Client: This site mixes oily helical side chains with serines, arginines and glutamates, so a binder has to cover a hydrophobic surface while accommodating polar groups. The target is a helix-turn-helix domain protein from Cyanophyceae.

Target sequence: MMSSVTDSNSSSIKQRFGKAVRRRRRELDLSQEYLAELAGLHRTYISNLERGMINPTLENMERLAQGLEISLTRLFVEYGVEGEDK

Starting nanobody: QVQLVESGGGLVQAGASLRLSCAASGSIDDSAINIFGWYRQAPGKQRELVAAIIDQWGLANYADSVKGRFTISRDRAKNMVYLQMNSLKPEDTAVYYCNFLQFSDSGVRESWGQGTQVTVSS

How do they meet?

Consultant: None of these nanobodies has been made or assayed, so the structures and binding effects are all predictions. Numbering is sequential along each chain, without an antibody scheme. The nanobody's I33 and I35 in CDR1, I54 in CDR2 and F103 in CDR3 surround target F76. Its W57 lies against target L58, M61 and L72, and its N61 hydrogen-bonds to target S71 and R74. Each round alters the template, the best nanobody so far.

Client: What happens with I to V at position 54 and V to A at position 108?

Consultant: The variant is predicted to bind far worse. In the template, I54 contacts target L72, T73 and F76, while V108 in CDR3 meets target R16 and E84. Both substitutions remove nonpolar surface, but no reliable pose emerges to show which matters.

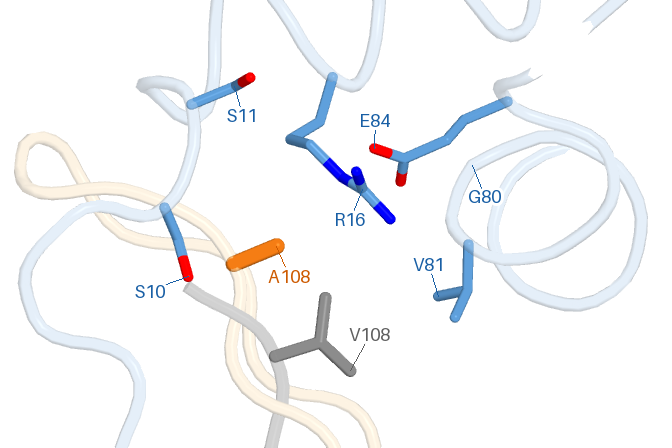
V to A at position 108 near target R16 and E84, with the old side chain gray, the new one orange and target residues blue. The close-ups each come from a single predicted structure, whose polar contacts are dashed; only those that persist from model to model count as bonds in the text.

Client: And L to I at position 59, with E to K at position 110?

Consultant: Predicted affinity is higher, and this becomes the template. In CDR2, L59 makes a backbone hydrogen bond to target T73, whereas I59 grazes target L58, E62 and T73. In CDR3, E110 has no steady partner, but K110 reaches target K86. A positive charge may suit the target's mostly acidic tail, though neither substitution is isolated.

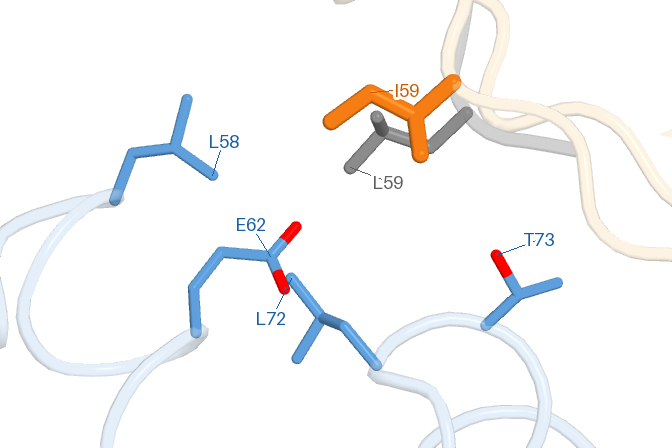
L to I at position 59, beside target L58, E62, L72 and T73.

Client: What about I to V at position 54 with G to R at position 107?

Consultant: The modelled interaction gets much weaker, with no dependable pose. The template's I54 rests on target L72 and T73, and its G107 brushes target R16. Arginine there could repel R16, but two setbacks sharing V54 also suggest that isoleucine's extra carbon matters.

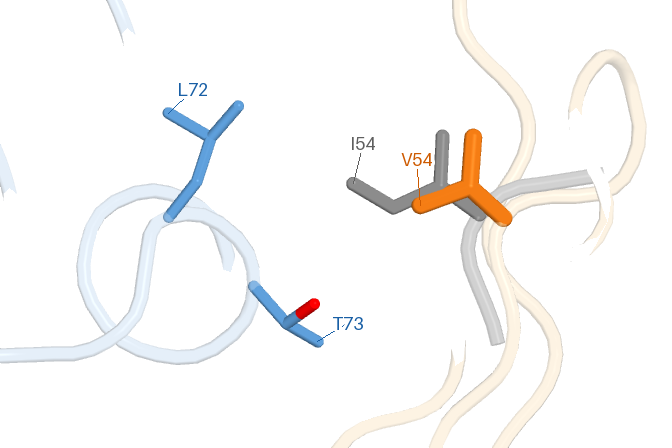
I to V at position 54, overlaid on the template's pose beside target L72 and T73.

Client: How do I to H at position 35 and F to T at position 103 fare?

Consultant: They are predicted to destabilize the complex severely. The template's I35 covers target F76 and V77, and its F103 meets target R16, F76, G80 and V81. More polar replacements probably suit this largely oily patch poorly, although the variant cannot be placed with confidence.

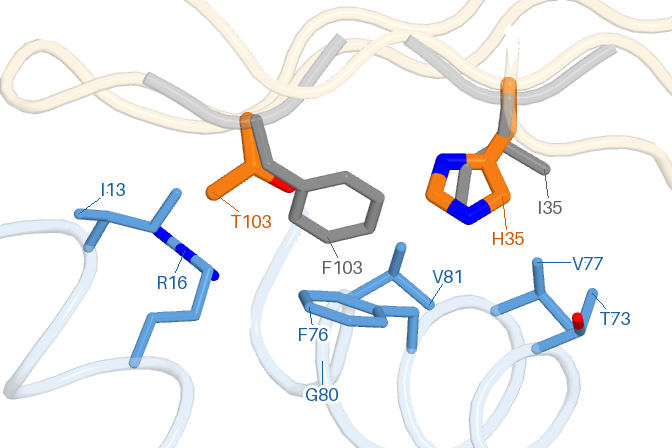
I to H at position 35 and F to T at position 103, overlaid on the template's pose near target F76, V77 and V81.

Client: Take W to M at position 57 and D to I at position 105.

Consultant: Predicted affinity is far lower, and the pose is uncertain. The template's W57 presses against target L58 and M61, while its D105 hydrogen-bonds to the backbone of target S12 and I13. Methionine lacks the broad ring and isoleucine's side chain cannot hydrogen-bond, so either could be responsible.

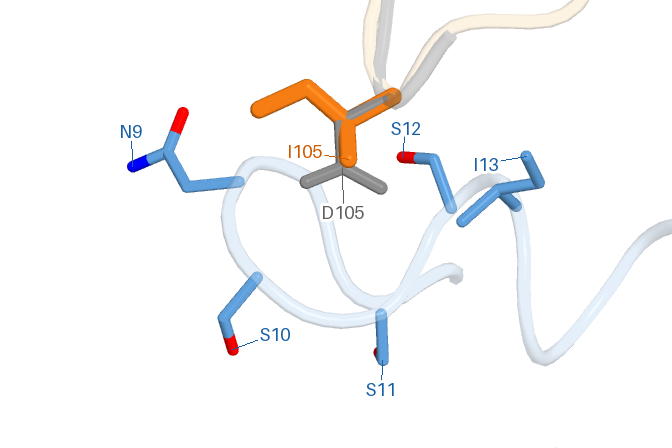
D to I at position 105, overlaid on the template's pose along target N9 to I13.

Client: What comes of N to T at position 61, S to E at position 104 and S to F at position 106?

Consultant: The modelled interaction gets stronger, and all three carry forward. T61 keeps the hydrogen bond to target S71 and adds one to target R74. Where S104 only skims target I13, E104 makes a backbone hydrogen bond to target R16. F106 lies along target S10 to S12, where S106 has no steady contact. The nanobody's Y62 also gains a backbone bond to target R74, though a few packing contacts elsewhere disappear. The credit belongs to the set.

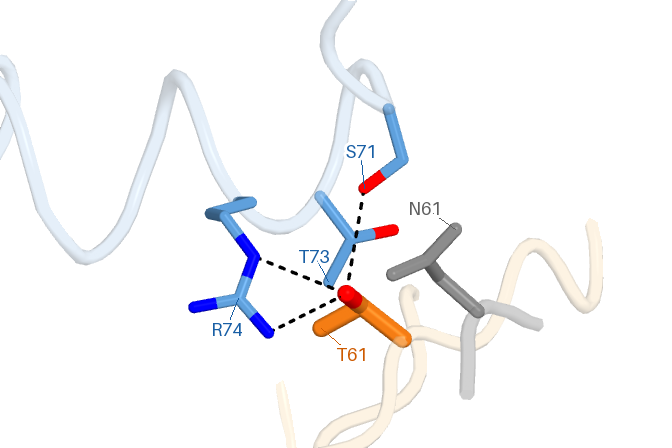
N to T at position 61, beside target S71, T73 and R74.

Client: And A to K at position 60, with T to N at position 61?

Consultant: This is predicted to bind much worse. K60 loses alanine's faint contact with target T73. N61 still bonds to target S71 but not to R74, and the nanobody's I59 and Y62 lose their backbone bonds. Branched threonine may hold this stretch in place, though the lysine could also disturb it.

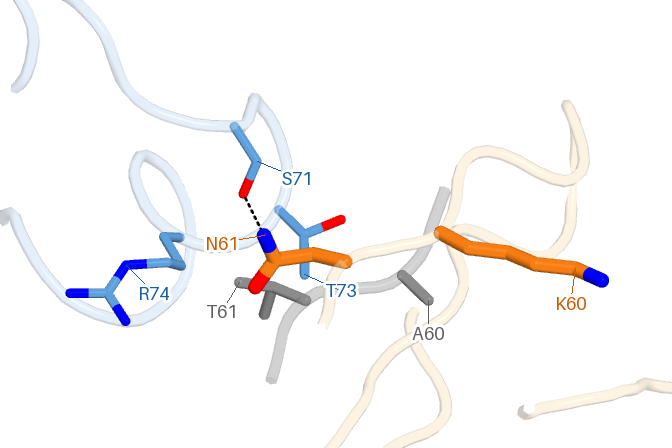
A to K at position 60 and T to N at position 61, near target S71, T73 and R74.

Client: What about F to Y at position 106 and V to A at position 108?

Consultant: The pair is predicted to stabilize the complex and joins the template. Y106 still lies along target S10 to S12, and A108 meets target E82 as valine does. A hydroxyl may suit those serines, but the unchanged contacts do not explain the gain. Tolerating A108 here casts more suspicion on V54 in the first round.

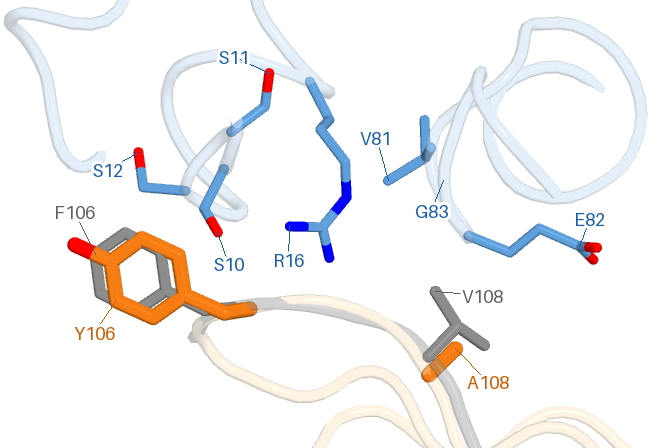
F to Y at position 106 and V to A at position 108, near target S10 to S12 and E82.

Client: How about R to S at position 109 and K to R at position 110?

Consultant: Predicted affinity is lower. Neither residue at 109 steadily touches the target, and both K110 and R110 form a salt bridge with target E82. The contacts leave the loss unexplained.

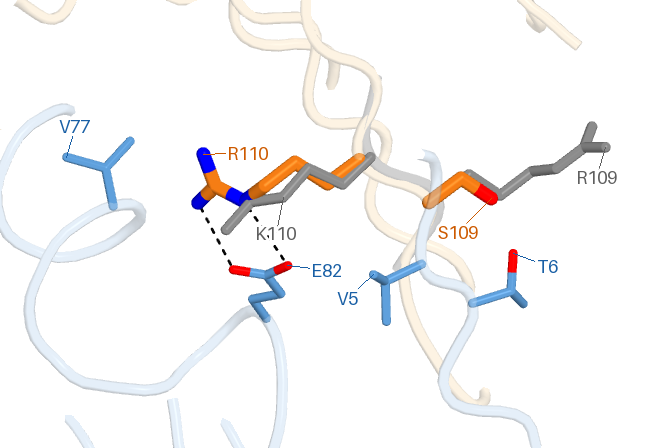
R to S at position 109 and K to R at position 110, with the template overlaid on the new pose near target V77 and E82.

Client: Consider I to S at position 35 and Y to I at position 106.

Consultant: The modelled interaction gets far weaker. I35 covers target T73, F76 and V77, whereas S35 scarcely reaches V77. I106 only brushes the target serines that tyrosine lies against. The pose shifts, costing contacts at nanobody positions 54, 57 and 61, plausibly because two supports shrink together.

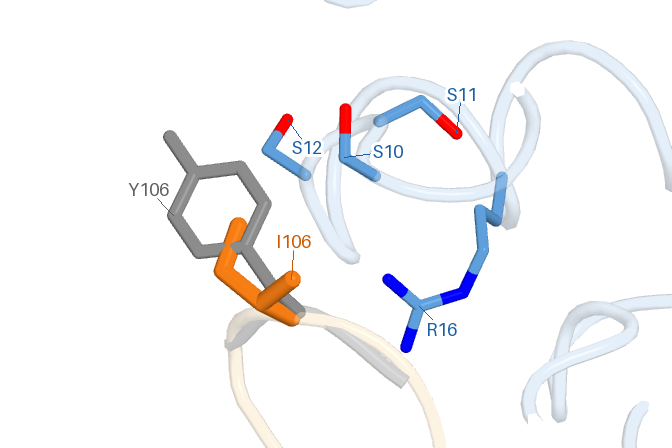
Y to I at position 106, beside target S10, S11, S12 and R16.

Client: What follows from L to I at position 101 and D to E at position 105?

Consultant: The variant is predicted to bind better and becomes the template. L101 rests on target E82, while I101 lightly touches target V77 and E82. E105 keeps aspartate's charge and its backbone bonds to target I13 and R16. No contact clearly accounts for the improvement.

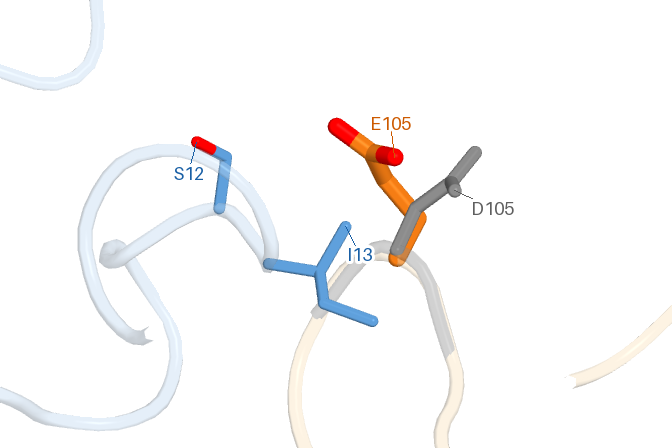
D to E at position 105, beside target S12 and I13.

Client: And W to L at position 57, with K to R at position 110?

Consultant: They are predicted to destabilize the complex. W57 spans target L58 and M61, but the smaller leucine reaches only L58. R110 keeps the salt bridge to target E82 while losing lysine's packing there. Reduced hydrophobic coverage is plausible, but R110 now appears in two losing variants.

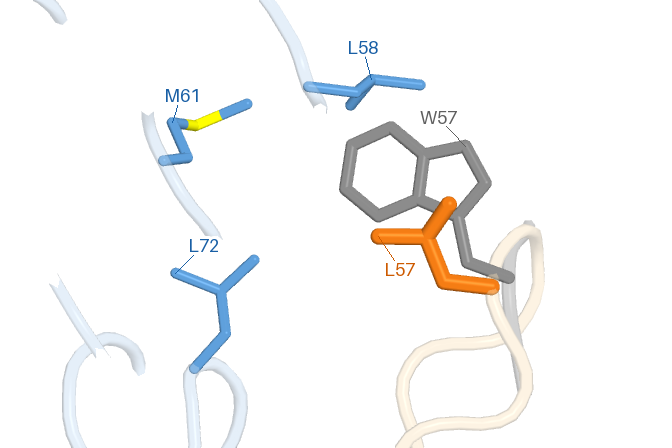
W to L at position 57, near target L58, M61 and L72.

Client: What about I to N at position 59 and K to V at position 110?

Consultant: Predicted affinity is much lower. N59 retains the backbone bond to target T73, but neutral V110 cannot form the salt bridge and hardly touches target E82. The nanobody's W57 also loses target M61. The missing charge pair may contribute, as may the polar side chain at 59.

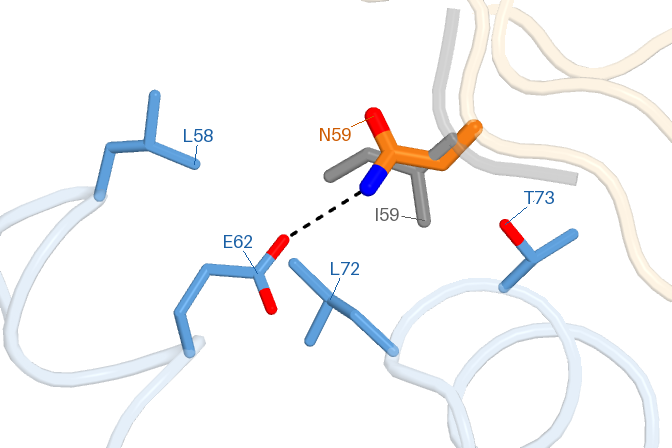
I to N at position 59, near target L58, E62, L72 and T73.

Client: Take A to W at position 60, T to S at position 61 and K to F at position 110.

Consultant: This is predicted to bind far worse. W60, despite its bulk, only grazes target T73, as alanine does. S61 hydrogen-bonds to target S71 and T73 but lacks threonine's packing. F110 trades the salt bridge for contacts with target S3 and V81. The pose shifts, and the new contacts apparently cannot repay losses at nanobody positions 35, 54 and 59.

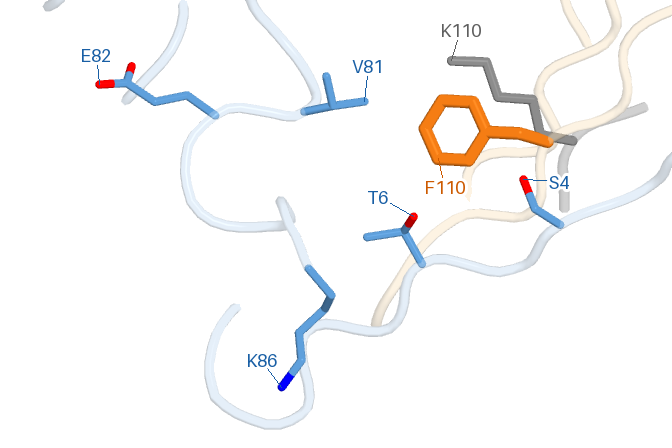
K to F at position 110, near target V81, E82 and K86.

Client: How do I to E at position 59 and F to L at position 103 fare?

Consultant: The modelled interaction gets much weaker. E59 adds hydrogen bonds to target L72 and T73 but brings a negative charge near target E62. L103 keeps phenylalanine's partners and adds target I13. Meanwhile the nanobody's K110 loses its salt bridge, and its I35 and W57 lose some packing. Repulsion and the cost of stripping water from a carboxylate may outweigh the added bonds, though losing the ring could matter too.

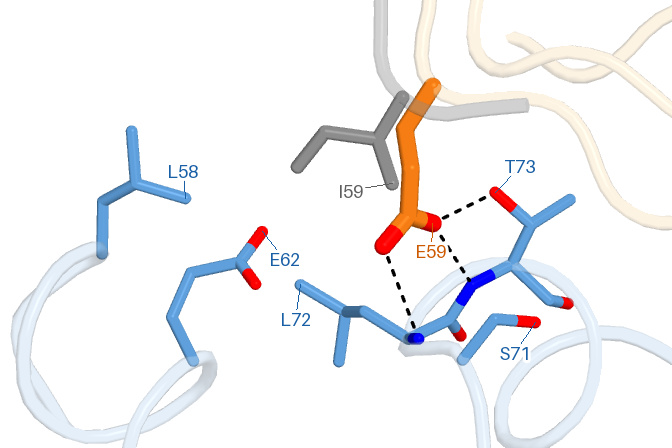
I to E at position 59, near target E62, L72 and T73.

Client: And W to F at position 57, with T to N at position 61?

Consultant: They are predicted to destabilize the complex greatly. F57 still touches target L58 and M61, but N61 lacks threonine's bond to target S71 and its packing on target R74. The backbone bonds from nanobody I59 and Y62 vanish, as in the earlier return to asparagine, which points toward position 61 without clearing F57.

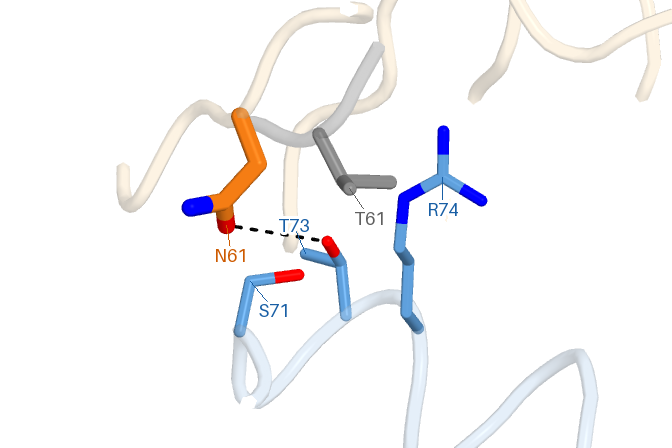
T to N at position 61, beside target S71, T73 and R74.

Client: Which design comes out best?

Consultant: The template carrying I59, T61, I101, E104, E105, Y106, A108 and K110. It has a confidently modelled interface and is predicted to bind far better than the start.

Its sequence: QVQLVESGGGLVQAGASLRLSCAASGSIDDSAINIFGWYRQAPGKQRELVAAIIDQWGIATYADSVKGRFTISRDRAKNMVYLQMNSLKPEDTAVYYCNFIQFEEYGARKSWGQGTQVTVSS

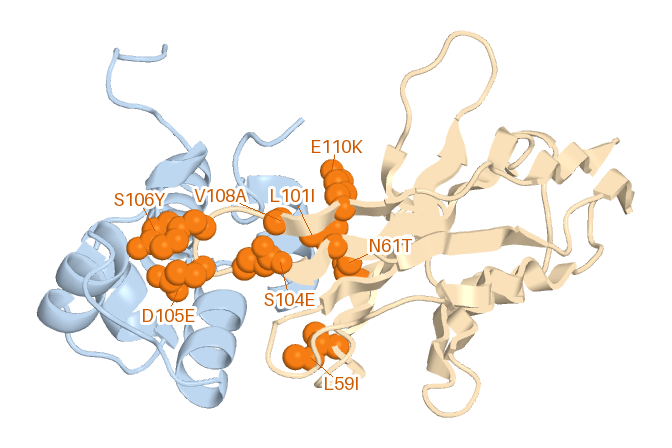
The whole final complex, with the target pale blue, the nanobody pale orange and side chains that differ from the start as orange spheres.

Client: What does this target want from a binder?

Consultant: The predictions favor substantial hydrophobic side chains over the target's oily surface: I35 on target F76 and V77, I54 on target L72 and T73, W57 on target L58 and M61, and F103 on target F76 and V81. Around these they favor threonine at 61 beside target S71 and R74, an acidic residue at 105 within a backbone-bonded loop, an aromatic ring at 106 along the target's serines, and lysine at 110 opposite target E82.

They disfavor making those hydrophobic residues smaller or polar, placing an acid at 59 near target E62, and replacing the nanobody's T61 or K110. Because every round combines substitutions, each single-position preference remains an inference.